# Side-chain replacements in an antibody Fv against ArsC2

The target is the bacterial arsenate-mycothiol transferase ArsC2: MKRKVAFVCVHNSCRSQMAEGWAKKLGSDVLEAYSAGTEKYPEVKPLAVQVMEEAGVDMSDHHPKLLSDIPAEVDILITMGCNVECPYVPCQHIEDWGLTDPSGGPIEDYRKTRDIIKEKVEDLIQRVKNNQI

The starting Fv, numbered sequentially along each chain: VH: EVKLEESGGGLVQAGGSMKLSCVASGFTDDQYFTNWVRQSPEKGLEWVAEIKVLYPTVATHYAESVKGRFSISRDDSRSTVYLQMNNLRAEDTGIYYCTRINPTWYFAMDYWGQGTSVTVSS VL: DIVLTQSPASLAVSPGQRATISCRPSESLSLYAYLYLNWFQQKPGQPPKLLIYAASKLASGVPARFTGSGSGTDFSLNIHPMEEDDIAMYFCQQTYKKPKTFGGGTKLEIK

The predicted pose of the binder on its target:
Amino acid sequence: MKRKVAFVCVHNSCRSQMAEGWAKKLGSDVLEAYSAGTEKYPEVKPLAVQVMEEAGVDMSDHHPKLLSDIPAEVDILITMGCNVECPYVPCQHIEDWGLTDPSGGPIEDYRKTRDIIKEKVEDLIQRVKNNQI
Amino acid sequence: EVKLEESGGGLVQAGGSMKLSCVASGFTDDQYFTNWVRQSPEKGLEWVAEIKVLYPTVATHYAESVKGRFSISRDDSRSTVYLQMNNLRAEDTGIYYCTRINPTWYFAMDYWGQGTSVTVSS
Amino acid sequence: DIVLTQSPASLAVSPGQRATISCRPSESLSLYAYLYLNWFQQKPGQPPKLLIYAASKLASGVPARFTGSGSGTDFSLNIHPMEEDDIAMYFCQQTYKKPKTFGGGTKLEIK
């Protein structure tokens, strides 16, 4: 049975959206991926969309969501680096990936963040498949 | 049987040090969050410190009144959490409980130890 | 810090009747549908025991005569019917922001 995973940051406009995109592309056999923010924000960052599309991940149906828009309980909660500022939702397993927010910086910062998130999502998928979490 | 057991309390002079232990047994999952809470007649129940295991890191947090004097740590091999208390003051007197945080119960403190008594004399 | 004001400080209730304890946080404890308010019972010489989490959800093994309600900055614990075994101190607690804080307590006695 697929594990529900929620990727959370403040605005759900960059890091958590990239993570959702990678999880859906790479791990749909074992993960049911969601993302959300703790504060309202109008759109996914255009540079985040651009760099994910460069890597072959279609983000066209992605939009910022609030915690109220995703399942009330998940199996895995991943915070992108806001663990002190992000209240946790009920879950079985929690991680904080401690990622730098590339927003406001050059596109290369977005590409670096994209690639780091890919590696972390790949690691997460393997740990799930190996019953390590 | 699920159990938390504190130890290490006693009488200590102001300015002294003391190390408390919290041993967990009977839990079938990892302890992600352990908290210390103390209780005194003057201040009631007072949160002291938290250790959170948030792969790949471990985070600690402290009440302002103990920051810089107390240190919380974990011994993964023994399912033991410690509270190192330095430069103790009379206001640190109380019963110290360790508690487990339940992530599926909205992070409520669902298990408490019996407590260990700490008395700081002047 | 979030201050939790409990009322009354002391309450005497006849067996079989209803006891109501109030907890008023200094700021909202609601994040969307999530409520970060818990209730504890403490008997002499014992640690606190969790009764209610998420404002209204019953902890394992707690009798249904305990009910929690409220949202935002106004929460209550109800005990009905009151039984002699319910003589204790009762505390509310918030886990929304650090430092985590507790109410001052309510002593519940038999009238």
């Amino acid at each position: 049975m697929k594990r529900k995973v929620a990727f959370v940051c403040v605005h759900n406009s960059c890091r958590s959206q990239m993570a959702e995109g990678w999880a859906k592309k790479l791990g749909s056999d074992v993960l049911e991926a969601y993302s959300a923010g703790t504060e309202k924000y109008p759109e996914v960052k255009p540079l985040a969309v651009q760099v994910m599309e460069e890597a072959g991940v279609d983000m066209s149906d992605h939009h910022p969501k609030l915690l109220s828009d995703i399942p009330a309980e998940v199996d895995i909660l991943i915070t992108m680096g806001c663990n002190v500022e992000c209240p946790y939702v009920p879950c079985q397993h929690i991680e904080d990936w401690g990622l730098t927010d590339p927003s406001g910086g050059p596109i290369e910062d977005y590409r670096k963040t994209r690639d780091i998130i890919k590696e972390k999502v790949e690691d997460l998928i393997q740990r799930v498949k190996n019953n390590q979490i | 049987e699920v159990k938390l057991e504190e130890s290490g309390g006693g009488l200590v002079q102001a300015g002294g040090s003391m190390k408390l232990s919290c041993v967990a047994s009977g839990f079938t999952d990892d302890q992600y969050f352990t908290n210390w809470v103390r209780q005194s007649p003057e201040k009631g129940l007072e949160w002291v410190a938290e250790i959170k295991v948030l792969y790949p890191t471990v985070a600690t947090h402290y009440a302002e009144s103990v920051k810089g004097r107390f240190s919380i740590s974990r011994d993964d091999s023994r399912s033991t959490v410690y509270l190192q208390m330095n430069n103790l003051r009379a206001e640190d007197t109380g019963i110290y409980y360790c508690t487990r945080i339940n992530p599926t119960w909205y992070f409520a403190m669902d298990y408490w130890g019996q407590g260990t008594s700490v008395t700081v004399s002047s | 810090d979030i201050v939790l004001t409990q009322s009354p400080a002391s309450l005497a209730v006849s067996p079989g009747q209803r006891a109501t304890i109030s907890c008023r946080p200094s700021e909202s404890l609601s994040l969307y549908a999530y409520l970060y308010l818990n209730w504890f019972q403490q008997k002499p010489g014992q640690p606190p025991k969790l009764l209610i989490y998420a404002a209204s959800k019953l902890a394992s093994g707690v009798p249904a005569r305990f009910t929690g309600s409220g949202s935002g900055t106004d929460f209550s614990l109800n005990i009905h019917p009151m039984e002699e075994d319910d003589i204790a101190m009762y505390f509310c607690q918030q886990t929304y922001k650090k430092p985590k804080t507790f109410g001052g307590g309510t002593k519940l006695e038999i009238k």

All structures here are computed, and whether a change strengthens, weakens or preserves binding is likewise predicted rather than measured.

## VH F33W + VH T104S

The predicted affinity of VH F33W + VH T104S is about the same as that of the parent sequence. The larger ring of VH W33 keeps target I94 and also reaches target Y88. VH S104 trades packing on target Q92 for a main-chain hydrogen bond with target C91. Neither replacement is kept.

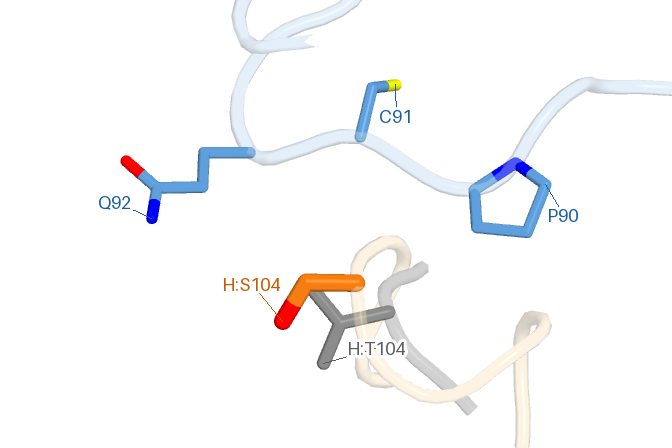
VH T104S beside target P90, C91 and Q92, with the old side chain gray, the new one orange and target residues blue. Dashes in these pictures mark polar contacts in a single prediction; the text goes by what most predictions agree on, which may be fewer bonds.

## VH L54N + VH Y55Q

In the predictions, VH L54N + VH Y55Q performs far worse than the parent sequence. VH L54 normally rests on target strand residues I94 and D96, while VH Y55 pairs with the D96 backbone and covers E95 and R127. The variant cannot be docked reliably, perhaps because amides replace this nonpolar surface poorly.

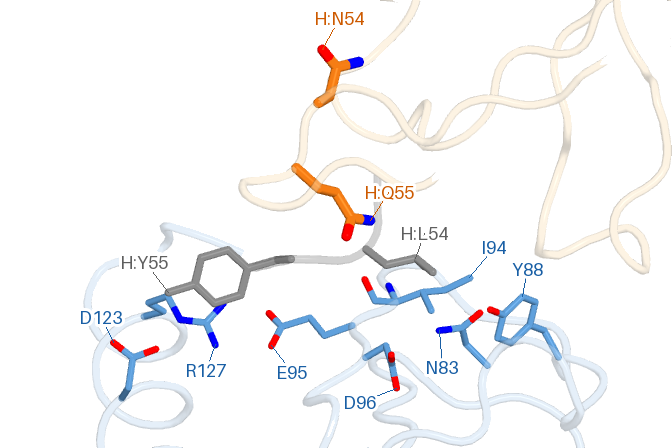
VH L54N + VH Y55Q, laid onto the parent's pose, near target I94, E95, D96 and R127.

## VH Y32R + VH F107Y + VL Y36S

The computed verdict on VH Y32R + VH F107Y + VL Y36S is detrimental. In the parent, VH Y32 has no persistent contact, VH F107 lies against target Y88 and I94, and VL Y36 hydrogen-bonds to the Y88 backbone. Serine is probably too short for that bond, but the variant's placement is too uncertain to tell.

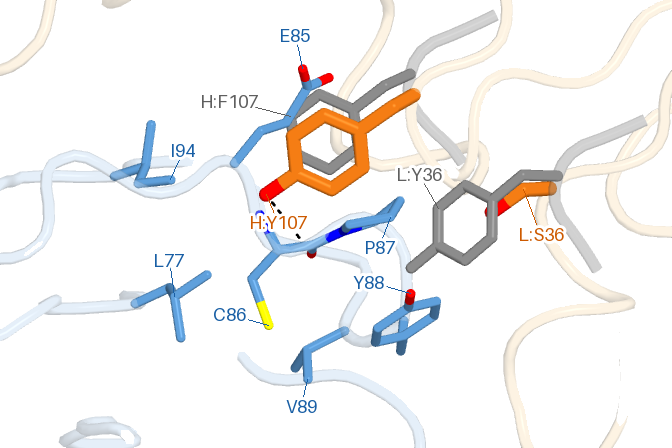
VH F107Y + VL Y36S near target P87, Y88, V89 and I94.

## VH F33W + VH K52Q + VL Y32F

With VH F33W + VH K52Q + VL Y32F, the modelled interface binds far better. VH W33 again spans target Y88 and I94, while VH Q52 only grazes Y88, to which the lysine hydrogen-bonded. VL F32 exchanges a hydrogen bond to the target T38 backbone for packing on that residue, and stays on L66, L67 and S68. VL Y36 and VL Y96 gain target P87, and VH F107 gains C91.

Packing seems to outweigh the lost hydrogen bonds, though no replacement can be credited alone. This variant becomes the parent sequence.

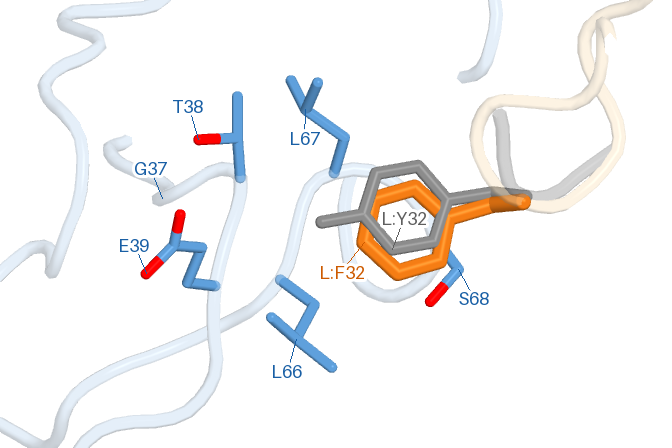
VL Y32F against target T38, L66, L67 and S68.

## VH T104I + VL L31I + VL F32I

VH T104I + VL L31I + VL F32I is predicted to underperform the parent sequence by a wide margin. VH I104 adds target C91 to its Q92 contact. However, VL I31 leaves target L67 and P87, VL I32 retains only S68, and VL Y34 loses its hydrogen bond to A72. This patch apparently needs the right shape as well as hydrophobicity.

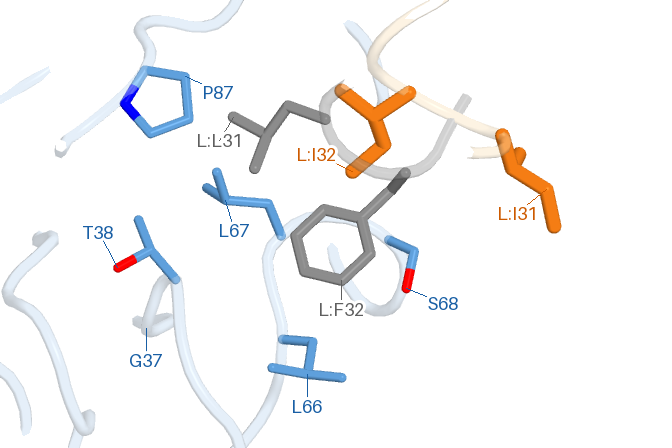
VL L31I + VL F32I near target T38, L66, L67, S68 and P87.

## VL L31Y + VL Y34K + VL Y36F

Next comes VL L31Y + VL Y34K + VL Y36F, which leaves predicted binding essentially unchanged. VL Y31 keeps target L67 and swaps P87 for Y88. VL K34 and VL F36 give up the tyrosines' hydrogen bonds to the target A72 and Y88 backbones, yet still pack on those residues. Long or aromatic side chains can seemingly compensate here. The parent sequence stays.

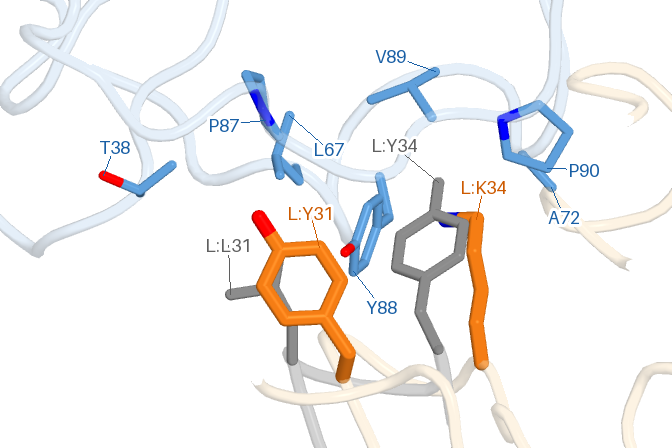
VL L31Y + VL Y34K near target L67, A72, Y88 and P90.

## VH Y55L + VH T104Y

The expected affinity of VH Y55L + VH T104Y is far below that of the parent sequence, and no dependable complex emerges. Leucine may not reproduce the flat ring of VH Y55 over target E95 and R127. Tyrosine may also be too bulky where VH T104 meets target Q92.

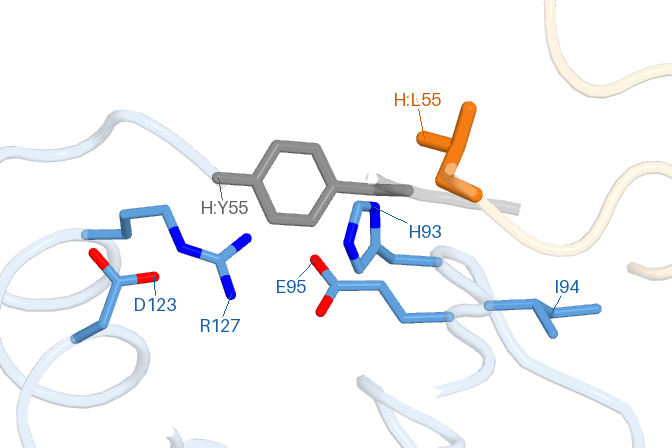
VH Y55L near target I94, E95 and R127.

## VH Y55H + VH Y106M + VL Y34V

VH Y55H + VH Y106M + VL Y34V fares far worse than the parent sequence in the predictions, with no settled binding mode. VH Y106 and VL Y34 both normally contact target P90, and aromatic rings suit proline well. Losing both, while shrinking the VH ring over target E95 and R127, plausibly removes too much support.

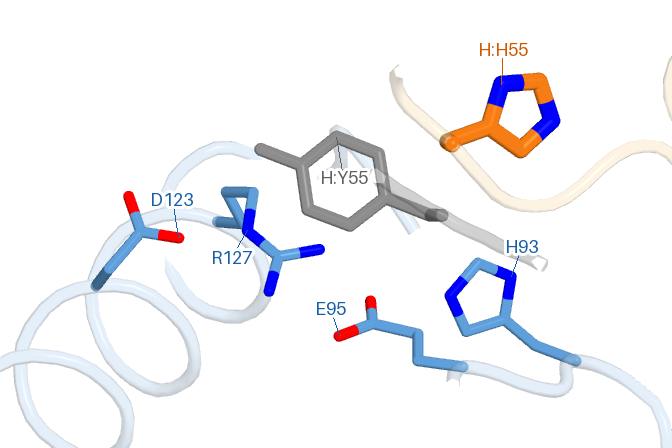
VH Y55H, laid onto the parent's pose, near target E95 and R127.

## VH P56A + VH T104N + VL T95S

VH P56A + VH T104N + VL T95S is computed to be strongly detrimental, and its docking is uncertain. The old contacts explain little: VH T104 rests on target Q92, while VH P56 and VL T95 merely brush target D96 and P87. The proline may hold the neighbouring VH Y55 backbone in position.

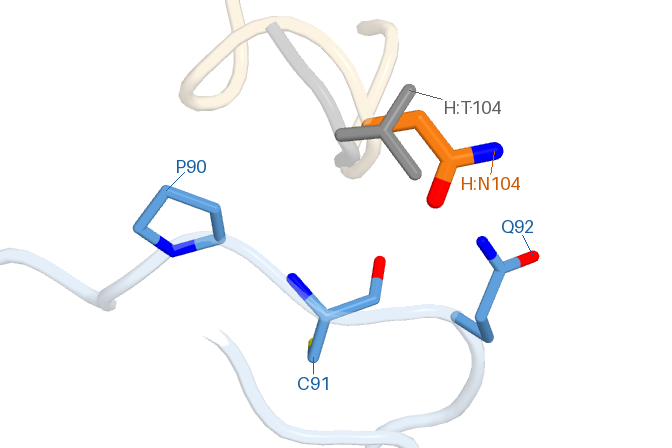
VH T104N, laid onto the parent's pose, near target P90, C91 and Q92.

## VH Y55F + VL L31I + VL F32L

For VH Y55F + VL L31I + VL F32L, the predicted interface binds worse. VH F55 preserves target E95 and the D96 backbone pairing but loses R127, suggesting that the hydroxyl supplies extra reach. Neither VL I31 nor VL L32 holds on to the target patch around L67, and VL Y34 again loses its bond to A72.

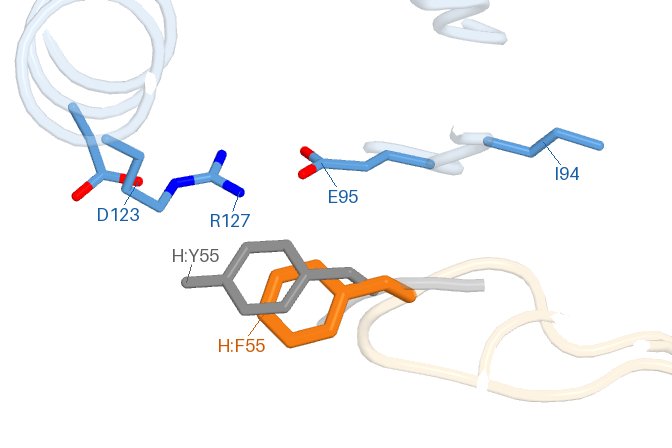
VH Y55F near target E95 and R127.

## VL F32H + VL Y36S + VL Y96I

By prediction, VL F32H + VL Y36S + VL Y96I falls short of the parent sequence. VL H32 only skims target T38, perhaps being too small and polar for L66 and L67. VL S36 and VL I96 both lose target P87, and the hydrogen bond to the Y88 backbone disappears.

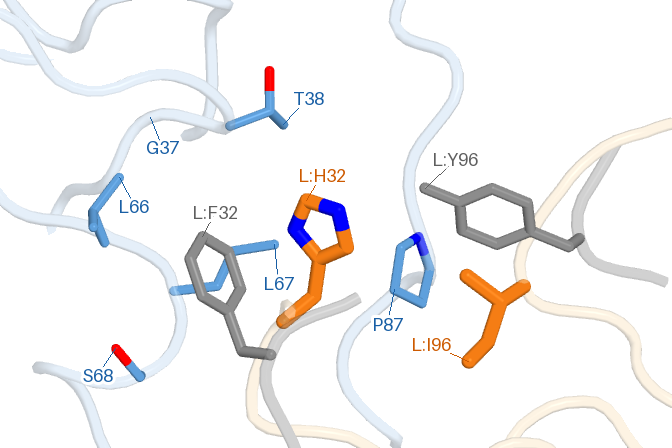
VL F32H + VL Y96I near target T38, L66, L67 and P87.

## VH I101V + VH T104S + VL K100R

Consider VH I101V + VH T104S + VL K100R, which helps predicted binding. VH S104 leaves target Q92 and bonds to the C91 backbone through both its main chain and its hydroxyl. VH Y55 gains backbone pairing with target I94, on which VH P103 now packs.

The other two positions have no lasting target contact before or after. Still, they may matter indirectly, since this serine appeared earlier in a neutral variant. All three replacements enter the parent sequence.

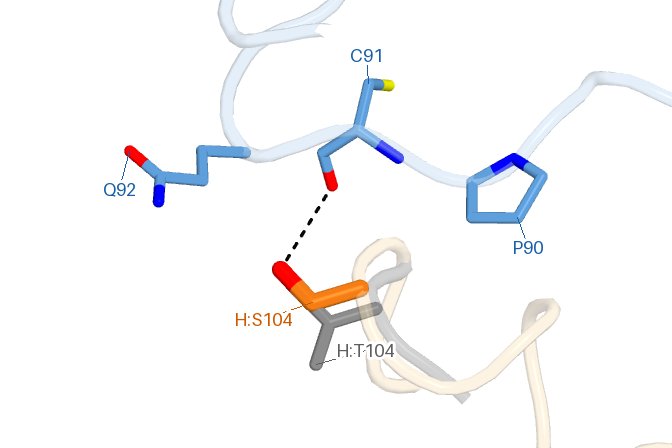
VH T104S beside target P90, C91 and Q92.

## VH S104G + VL Y36W + VL Y96L

Modelled affinity for VH S104G + VL Y36W + VL Y96L is lower than for the parent sequence. VH G104 loses the hydrogen bonds to target C91. VL W36 packs on target Y88 and P90 but forfeits P87 and the backbone bond, and VL L96 also leaves P87. VH W33 and VH P103 lose target I94, so the loosening seems to spread.

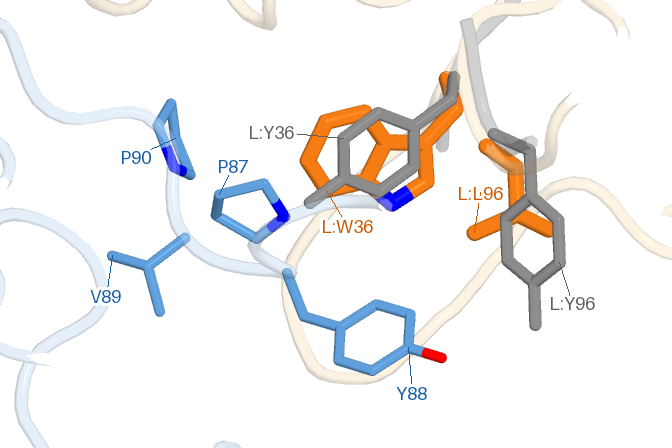
VL Y36W + VL Y96L near target P87, Y88 and P90.

## VH S104T + VH F107E

VH S104T + VH F107E is expected to perform far worse than the parent sequence, and it finds no reliable placement. Threonine could disturb the serine's bonds to target C91, but earlier parents tolerated it. The likelier cause is VH E107, which would put a charge where phenylalanine packs against target Y88 and I94.

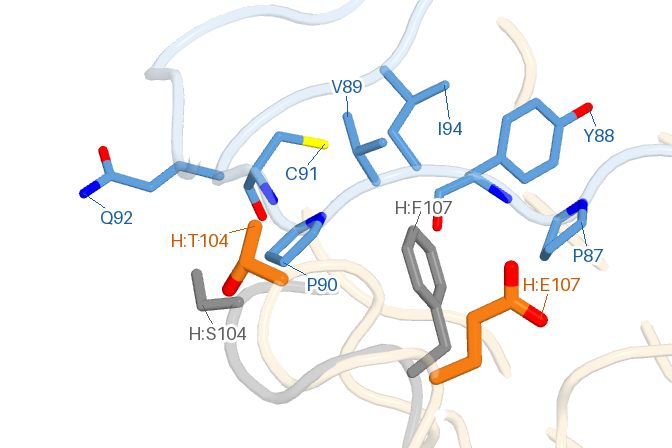
VH S104T + VH F107E, laid onto the parent's pose, near target Y88, C91 and I94.

## VH Y55N + VH Y106V + VL Y36L

The prediction for VH Y55N + VH Y106V + VL Y36L is strongly unfavorable. VH N55 still bonds to the target I94 and D96 backbones but loses R127, and VH V106 stays on P90. VL L36 lets go of target P87 and Y88, the Fv shifts, and VL L31 loses L67 and P87. Bonding to the strand is apparently not enough.

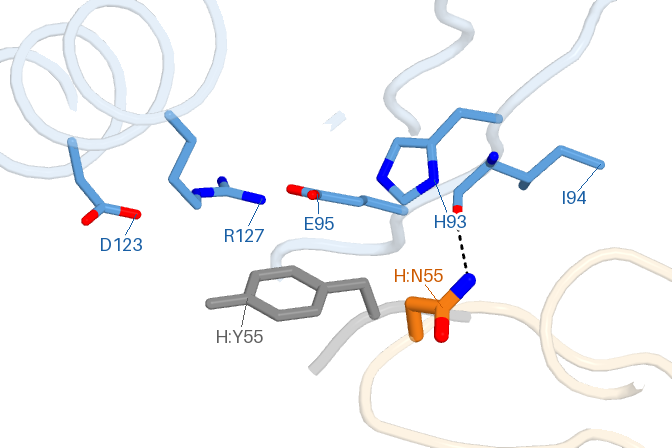
VH Y55N near target I94, E95 and R127.

## VH L54I + VL T95S

VH L54I + VL T95S is predicted to outperform the parent sequence. VH I54 keeps the leucine's contacts with target Y88 and I94 and extends to E95 and D96, although VH P103 loses I94. VL S95, like the threonine, scarcely meets target P87. A better fit of isoleucine along the strand is the likelier explanation, though it is not tested alone. Both replacements are kept.

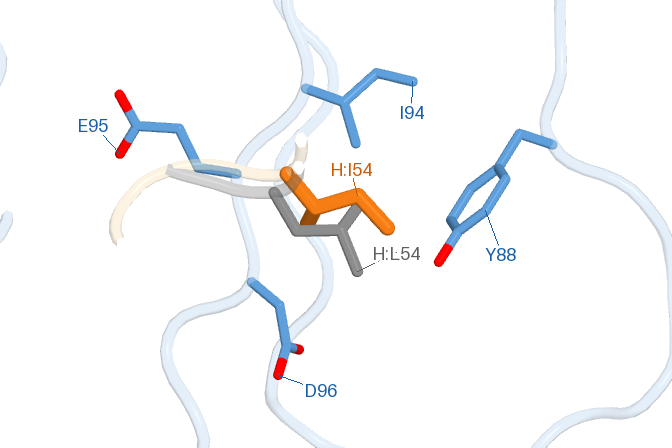
VH L54I against target Y88, I94, E95 and D96.

## The resulting design

The best design carries VH F33W + K52Q + L54I + I101V + T104S and VL Y32F + T95S + K100R. It is predicted to bind far better than the starting Fv, with a confidently modelled interface.

Its sequence: VH: EVKLEESGGGLVQAGGSMKLSCVASGFTDDQYWTNWVRQSPEKGLEWVAEIQVIYPTVATHYAESVKGRFSISRDDSRSTVYLQMNNLRAEDTGIYYCTRVNPSWYFAMDYWGQGTSVTVSS VL: DIVLTQSPASLAVSPGQRATISCRPSESLSLFAYLYLNWFQQKPGQPPKLLIYAASKLASGVPARFTGSGSGTDFSLNIHPMEEDDIAMYFCQQSYKKPRTFGGGTKLEIK

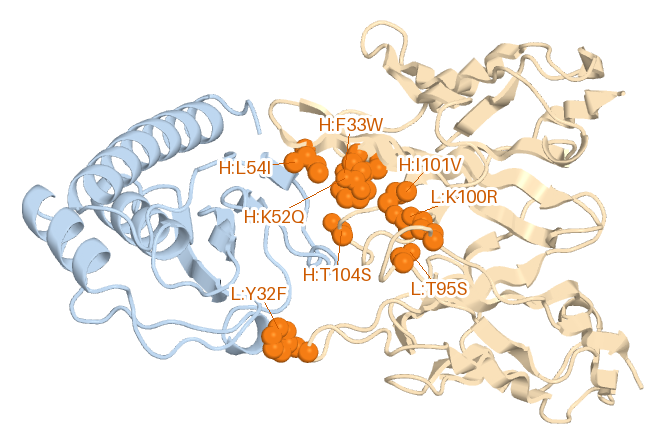
The final complex, with the target pale blue, the binder pale orange and side chains that differ from the start as orange spheres.

## What ArsC2 wants from a binder

Along the target's I94–D96 strand, the predictions favor isoleucine at VH 54 and tyrosine at VH 55, which pairs with the backbone and reaches target R127. They favor aromatic cover for target Y88 and I94 from VH W33 and VH F107, and a small hydroxyl side chain at VH 104 for the C91 backbone. Tyrosines at VL 36, VL 96, VL 34 and VH 106 suit the target's P87–P90 loop, while VL L31 and VL F32 suit the patch around L67.

Because replacements came in groups, these preferences are inferences. The predictions argue against replacing VH Y55, putting a charge at VH 107, or swapping the rings at VL 32, VL 36 and VL 96 for smaller side chains. Individual hydrogen bonds appear dispensable when broad packing remains.